Scientist: The target is a helix-turn-helix domain-containing protein from Bifidobacterium.

Target sequence: MLFNMNELVHAGVNTNMKQWLADQHISYRALARILRISSSSVCKKVNGSVSWQADELHTLNRQFGLSADFVLGFCDKAKVLQPV

Starting nanobody, numbered sequentially: QVQLVESGGGSAQPGGSLRLSCAVSGSIYEIDTLGWFRQAPGKQRELVARIHAEDGEMNYADSVKGRFTISRDNGWNTVYLQSNSLKPEDSAVYYCNVIAATSSTSPLENYWGQGTQVTVSS

The predicted pose of the binder on its target:
């Protein structure tokens, strides 16, 4: 029986934002349009390959109430702010 | 400007039903999703149900599956939540939500209603 090491390596990466988007049922395409970046950039950022920019963190906080600490992976718990 | 107005909240007994409605109006170019959230005292706001405009996919919180049904009218001007077999733990303020763009060049944004109270007696 042969292992597929590529599947194992790629299946193991999970960030707070990746899990949060799955739980909220928000597509990468929708998030890209919220942040005004490409879907490719969203994919890289949610997989941890590229850093989030400060304006993106601000938008995630404004639109979803997410803290920068959660988005950057410094804590495990999302906070969702209520609309005013 | 996008406006969301909820109605249909109120009191129910356990096992009862309520139908929530949300009128969506204003300058909307594209809807990505429509949904319902709820917030009980001392708890974070949580997703109850969402419907995706592109393919009609519907997603529900585990706590409401089989009891609640999200639907909409043909024009996407009204979204509904049929809430059956109500339990005291369903008591919360229910908020309508849309992720939408107001023009072909605008980003998608969240828009929220003011909320409607649902109270299920214990």
């Amino acid at each position: 029986m042969l292992f597929n090491m590529n599947e194992l390596v790629h299946a193991g990466v999970n960030t707070n934002m990746k899990q949060w988007l799955a739980d909220q049922h928000i597509s990468y395409r929708a998030l890209a349009r919220i942040l005004r970046i490409s879907s490719s950039s969203v994919c890289k950022k949610v997989n941890g390959s590229v850093s989030w920019q400060a304006d993106e963190l601000h938008t995630l906080n404004r639109q979803f109430g997410l803290s920068a600490d959660f988005v950057l992976g410094f804590c495990d718990k999302a906070k969702v702010l209520q609309p005013v | 400007q996008v406006q969301l107005v909820e109605s249909g909240g109120g009191s129910a007994q356990p096992g009862g039903s309520l139908r929530l409605s949300c009128a969506v109006s204003g300058s909307i170019y594209e809807i990505d999703t429509l949904g319902w959230f709820r917030q009980a005292p001392g708890k974070q706001r949580e997703l109850v149900a969402r419907i995706h405009a592109e393919d009609g996919e519907m997603n529900y919180a585990d706590s409401v599956k089989g009891r609640f049904t999200i639907s909409r009218d043909n024009g996407w001007n009204t979204v509904y939540l049929q809430s059956n077999s109500l339990k005291p733990e369903d008591s919360a303020v229910y908020y309508c939500n849309v992720i939408a763009a107001t023009s072909s060049t605008s980003p998608l944004e969240n828009y929220w209603g003011q909320g409607t109270q649902v109270t299920v007696s214990s």

Colleague: All structures and binding effects here are computed predictions, not measurements.

Scientist: What does Glu109→Gln do in the nanobody's CDR3?

Colleague: It ranks worse than the starting design, which remains our template, the best so far. Glu109 forms a salt bridge with target Arg62 and rests against target Gln63. Glutamine has a similar shape but no charge, which may be what matters. The mutant cannot be placed reliably, so its own contacts are unknown.

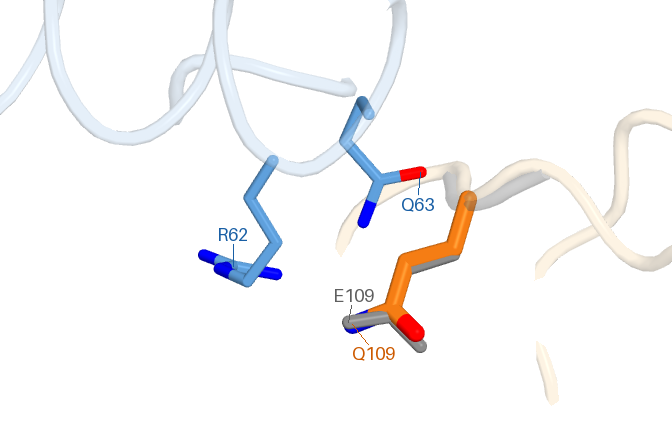
Glu109→Gln overlaid on the template's pose near target Arg62 and Gln63, with the old side chain gray, the new one orange and target residues blue. Dashes in these pictures mark polar contacts in a single prediction; the discussion ignores those that don't recur across predictions.

Scientist: And Glu30→Pro, in CDR1?

Colleague: That mutant underperforms badly in silico. The template's Glu30 pairs with Arg33 on a target helix. Proline cannot make that salt bridge and also constrains the backbone, and either could explain why no dependable pose emerges.

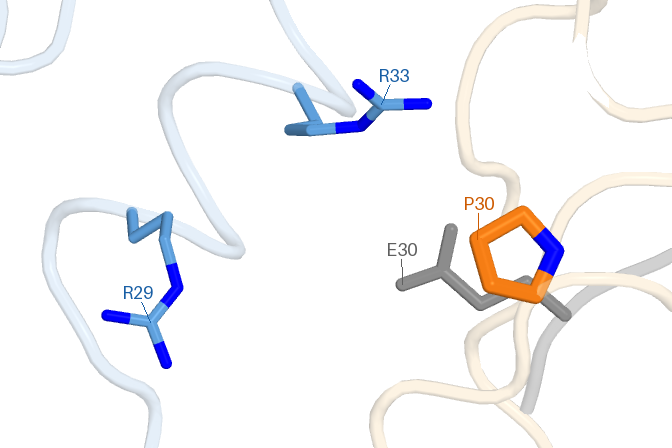
Glu30→Pro with target Arg29 and Arg33.

Scientist: How about Ile99→Arg in CDR3?

Colleague: It is far inferior by the score. Ile99 only grazes target Ile34, yet with arginine the binding geometry becomes uncertain. A long, charged side chain may fit poorly beside that hydrophobic residue.

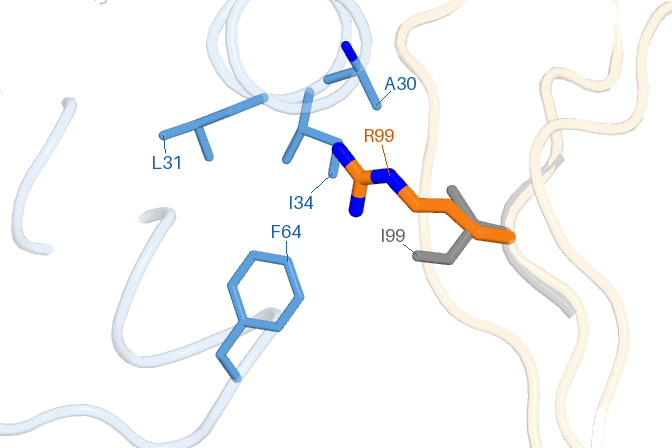
Ile99→Arg overlaid on the template's pose, with target Ala30, Leu31, Ile34 and Phe64.

Scientist: What happens with Arg50→Gln + Asn110→Thr?

Colleague: The pair ranks much worse. Arg50, in CDR2, hydrogen-bonds to the backbone of target Gln24, while Asn110, in CDR3, bonds with target Gln63, involving the backbones of both. Glutamine has less reach than arginine, and threonine lacks asparagine's amide. The pose is unresolved, and neither substitution can be singled out.

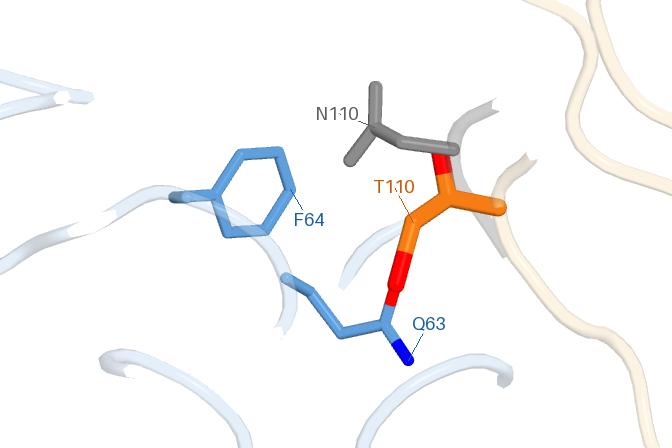
Asn110→Thr with target Gln63 and Phe64.

Scientist: And Arg50→Met + Asn110→Ser at the same positions?

Colleague: This mutant also underperforms by a wide margin, with no trustworthy placement. Methionine cannot donate Arg50's hydrogen bond, and serine is shorter than asparagine. Both changes plausibly disturb bonds to the target's backbone.

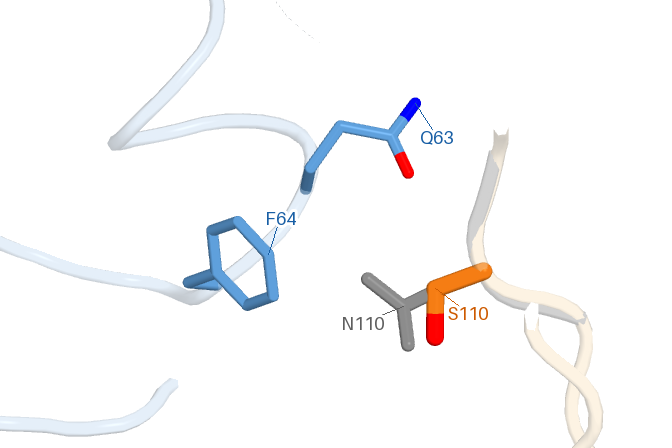
Asn110→Ser overlaid on the template's pose, with target Gln63 and Phe64.

Scientist: What about Asn59→Gln in CDR2?

Colleague: By the score it is much inferior. Asn59 lies against His25 in a target loop. Glutamine keeps the amide and adds just a methylene, yet the docking becomes unreliable, so the fit there may be sensitive to length.

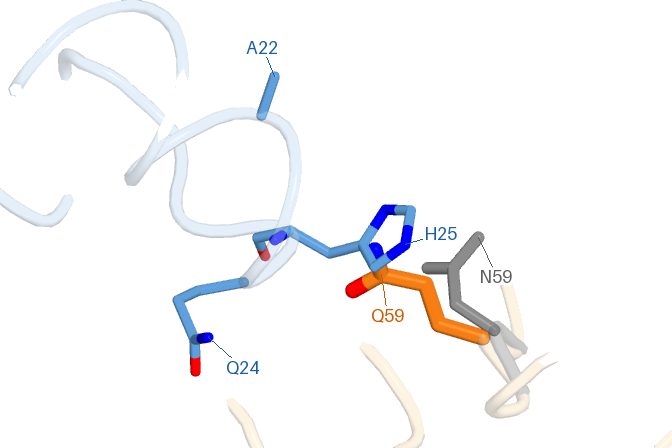
Asn59→Gln overlaid on the template's pose, with target Ala22, Gln24 and His25.

Scientist: How does Ile99→Pro + Glu109→Ile fare?

Colleague: It ranks far worse and has no settled pose. Proline could distort CDR3 near target Ile34, and isoleucine removes the charge that pairs with target Arg62. Their shares of the loss cannot be separated.

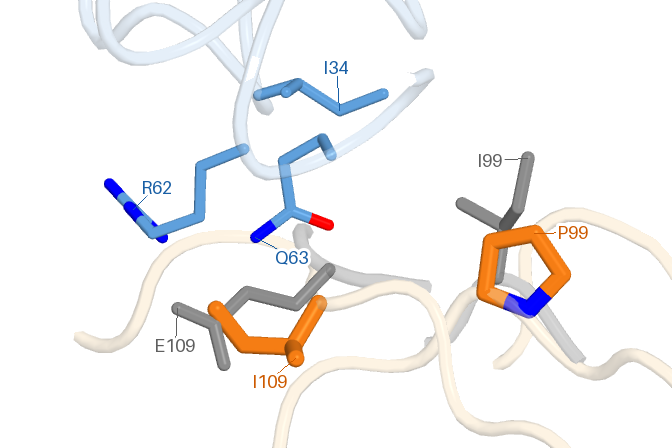
Ile99→Pro + Glu109→Ile overlaid on the template's pose, with target Ile34, Arg62 and Gln63.

Scientist: And Pro107→Lys, further into the CDR3 loop?

Colleague: It underperforms the template in silico. Pro107 sits against target Arg36. Lysine would loosen the loop and bring a positive charge near that arginine, though the model is too uncertain to confirm either effect.

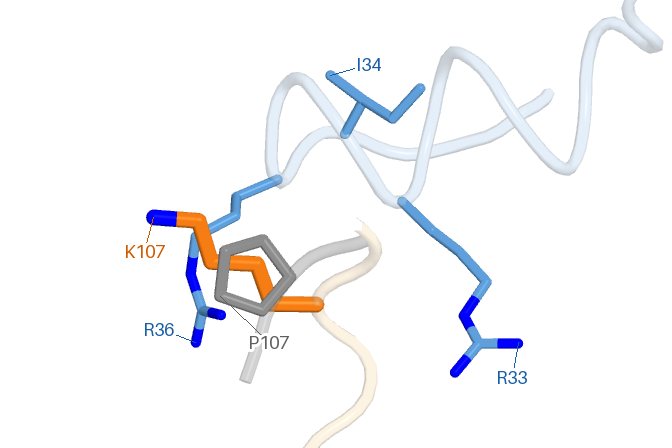
Pro107→Lys with target Arg33, Ile34 and Arg36.

Scientist: What does His52→Ile + Asn110→Thr give?

Colleague: A mutant that is far inferior by the score, with no clear orientation on the target. His52, in CDR2, both leans on target His25 and hydrogen-bonds to its backbone. Isoleucine's side chain cannot make that bond, but the change at 110 may contribute too.

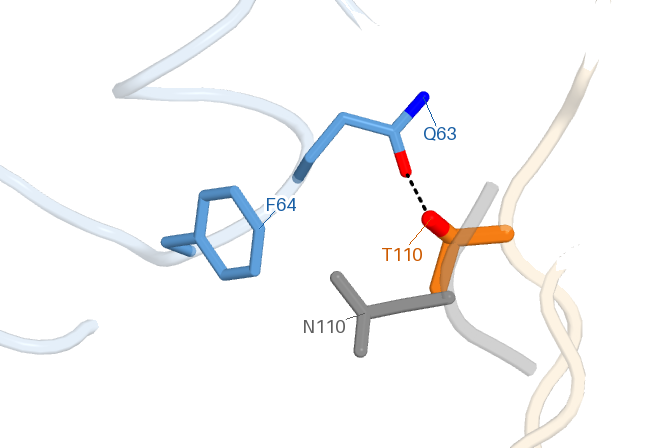
Asn110→Thr beside target Gln63 and Phe64.

Scientist: And His52→Thr + Asn110→Thr?

Colleague: That ranks much worse too, again without a reliable pose. Threonine can hydrogen-bond but lacks histidine's reach and flat ring. Since both mutants share Asn110→Thr, they do not establish how much His52 itself matters.

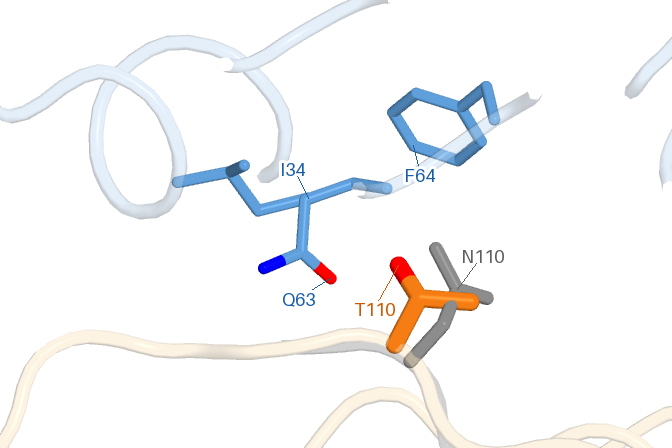
Asn110→Thr with target Ile34, Gln63 and Phe64.

Scientist: What about Met58→Arg + Leu108→Phe?

Colleague: It outperforms the template by a large margin in silico and takes its place. In CDR3, Leu108 touches target Ala30, Arg33 and Ile34, with a backbone-to-backbone hydrogen bond to Arg33. Phe108 keeps that bond and the packing against Arg33 and Ile34, though not Ala30, and the nanobody's Arg50 gains contact with target His25. An aromatic ring may cover this helix surface better. Position 58, in CDR2, has no persistent target contact before or after, but it could act indirectly, so the credit belongs to the pair.

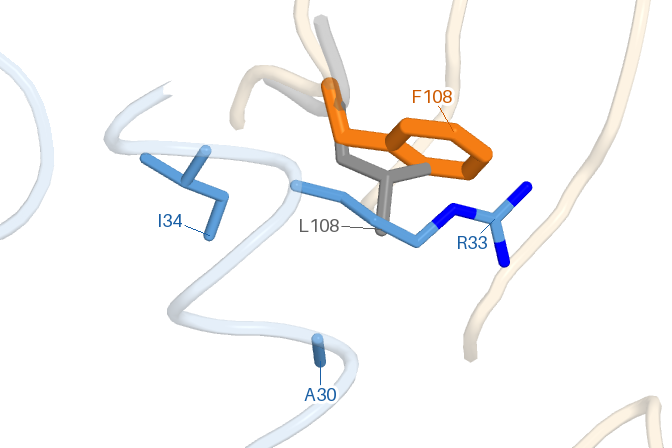
Leu108→Phe with target Ala30, Arg33 and Ile34.

Scientist: How does Glu109→Gln behave on this new template?

Colleague: It ranks far worse, and the pose becomes doubtful. Here Glu109 only rests against target Gln63, so losing the Arg62 salt bridge cannot be the whole explanation. The negative charge may help at longer range, but the contacts leave this open.

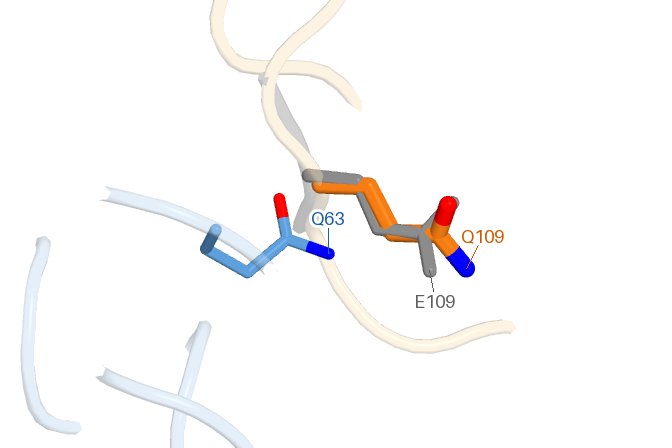
Glu109→Gln with target Gln63.

Scientist: And Thr33→Ser in the nanobody's CDR1?

Colleague: It is superior by the score and becomes the template, keeping Arg58 and Phe108. Neither threonine nor serine holds a lasting contact with the target, but Phe108 now reaches target Ala30. Removing a methyl group may let the loops settle differently, which would be an indirect effect.

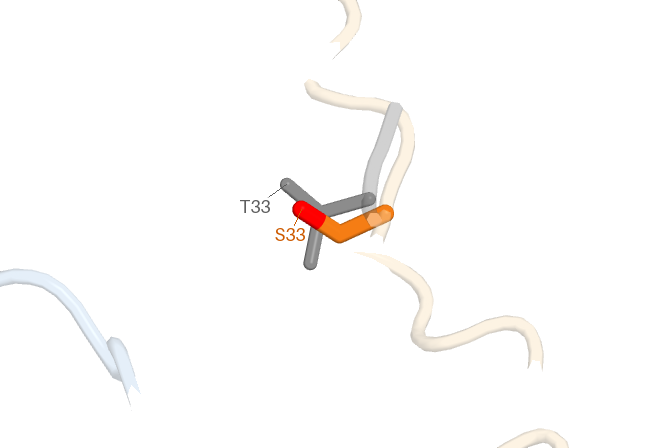
Thr33→Ser, with no target residue near enough to be drawn.

Scientist: What comes of Ile99→Leu + Thr105→Val in CDR3?

Colleague: The mutant underperforms heavily in silico and cannot be docked with certainty. Ile99 brushes target Ile34, and Thr105 hydrogen-bonds through its backbone to target Arg36. Valine retains that backbone, so the contacts offer no direct explanation. Shifting a branch or losing a hydroxyl might reshape the loop.

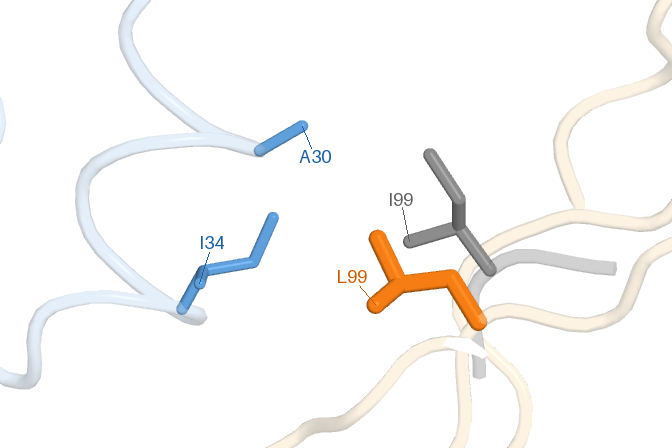
Ile99→Leu with target Ala30 and Ile34.

Scientist: How about Asp32→Trp in CDR1?

Colleague: It ranks much worse, leaving the placement unclear. Asp32 makes only glancing contact with target Ala30. Tryptophan may be too bulky there, and it removes a negative charge near target Arg29.

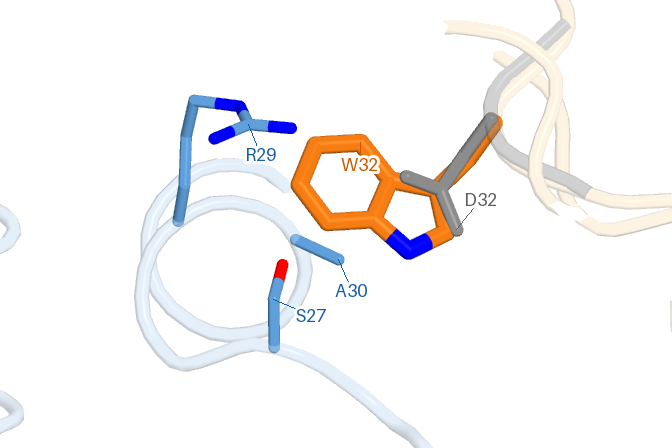
Asp32→Trp overlaid on the template's pose, with target Ser27, Arg29 and Ala30.

Scientist: And Phe108→Leu + Asn110→Ser?

Colleague: That is far inferior by the score. Leu108 still touches target Ala30, Arg33 and Ile34, but the backbone bond to Arg33 is gone. Ser110 stays against target Gln63 and bonds to it through its own backbone, but loses Asn110's other hydrogen bonds to that residue. The nanobody's His52 stops packing against target His25, while its Leu47 and Ile99 gain contact with target His25 and Ile26, respectively. Leucine makes the Arg33 bond in the starting design, so I infer a wider shift of the interface that cannot be assigned to either substitution.

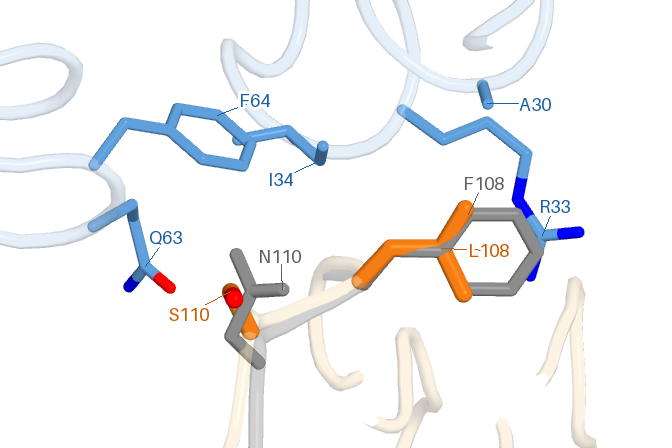
Phe108→Leu + Asn110→Ser with target Ala30, Arg33, Ile34, Gln63 and Phe64.

Scientist: Which design is best overall?

Colleague: The template carrying Thr33→Ser + Met58→Arg + Leu108→Phe. It ranks far better than the start, and its interface is predicted with confidence.

Final sequence: QVQLVESGGGSAQPGGSLRLSCAVSGSIYEIDSLGWFRQAPGKQRELVARIHAEDGERNYADSVKGRFTISRDNGWNTVYLQSNSLKPEDSAVYYCNVIAATSSTSPFENYWGQGTQVTVSS

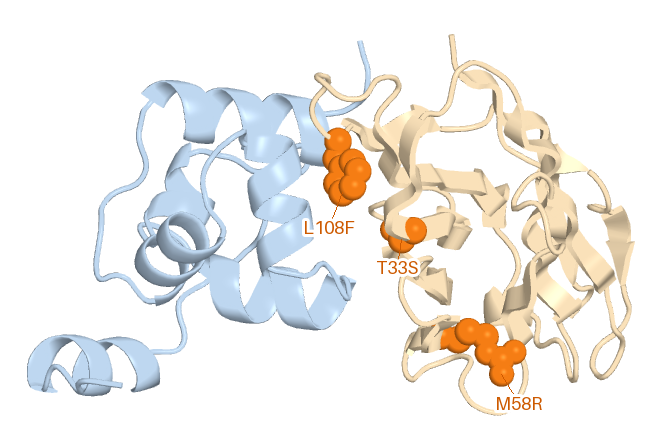
The final complex, with the target pale blue, the nanobody pale orange and side chains that differ from the start as orange spheres.

Scientist: So what does this target want from a binder?

Colleague: The predictions favor acidic partners for the target's helical arginines: Glu30 pairs with Arg33, and Glu54 with Arg29. They favor a hydrophobic residue at nanobody position 108, over target Ala30, Arg33 and Ile34, with phenylalanine in the best design. Beside it, Pro107 and the Thr105 backbone meet target Arg36, while Glu109 and the hydrogen-bonding Asn110 engage target Gln63.

Around target Gln24 and His25, the favored design uses Arg50 and His52 to bond to the backbone, with Leu47 and Asn59 packing alongside. Framework Gln44 bonds to the backbone of target Ala78. Away from direct contact, it has the small Ser33 and the charged Arg58.

In the nanobody, the predictions argue against neutralizing Glu109, lengthening Asn59, or placing proline at 30, tryptophan at 32, arginine at 99 or lysine at 107. Arg50, His52, Thr105 and Asn110 also look worth keeping, though that evidence comes only from paired substitutions.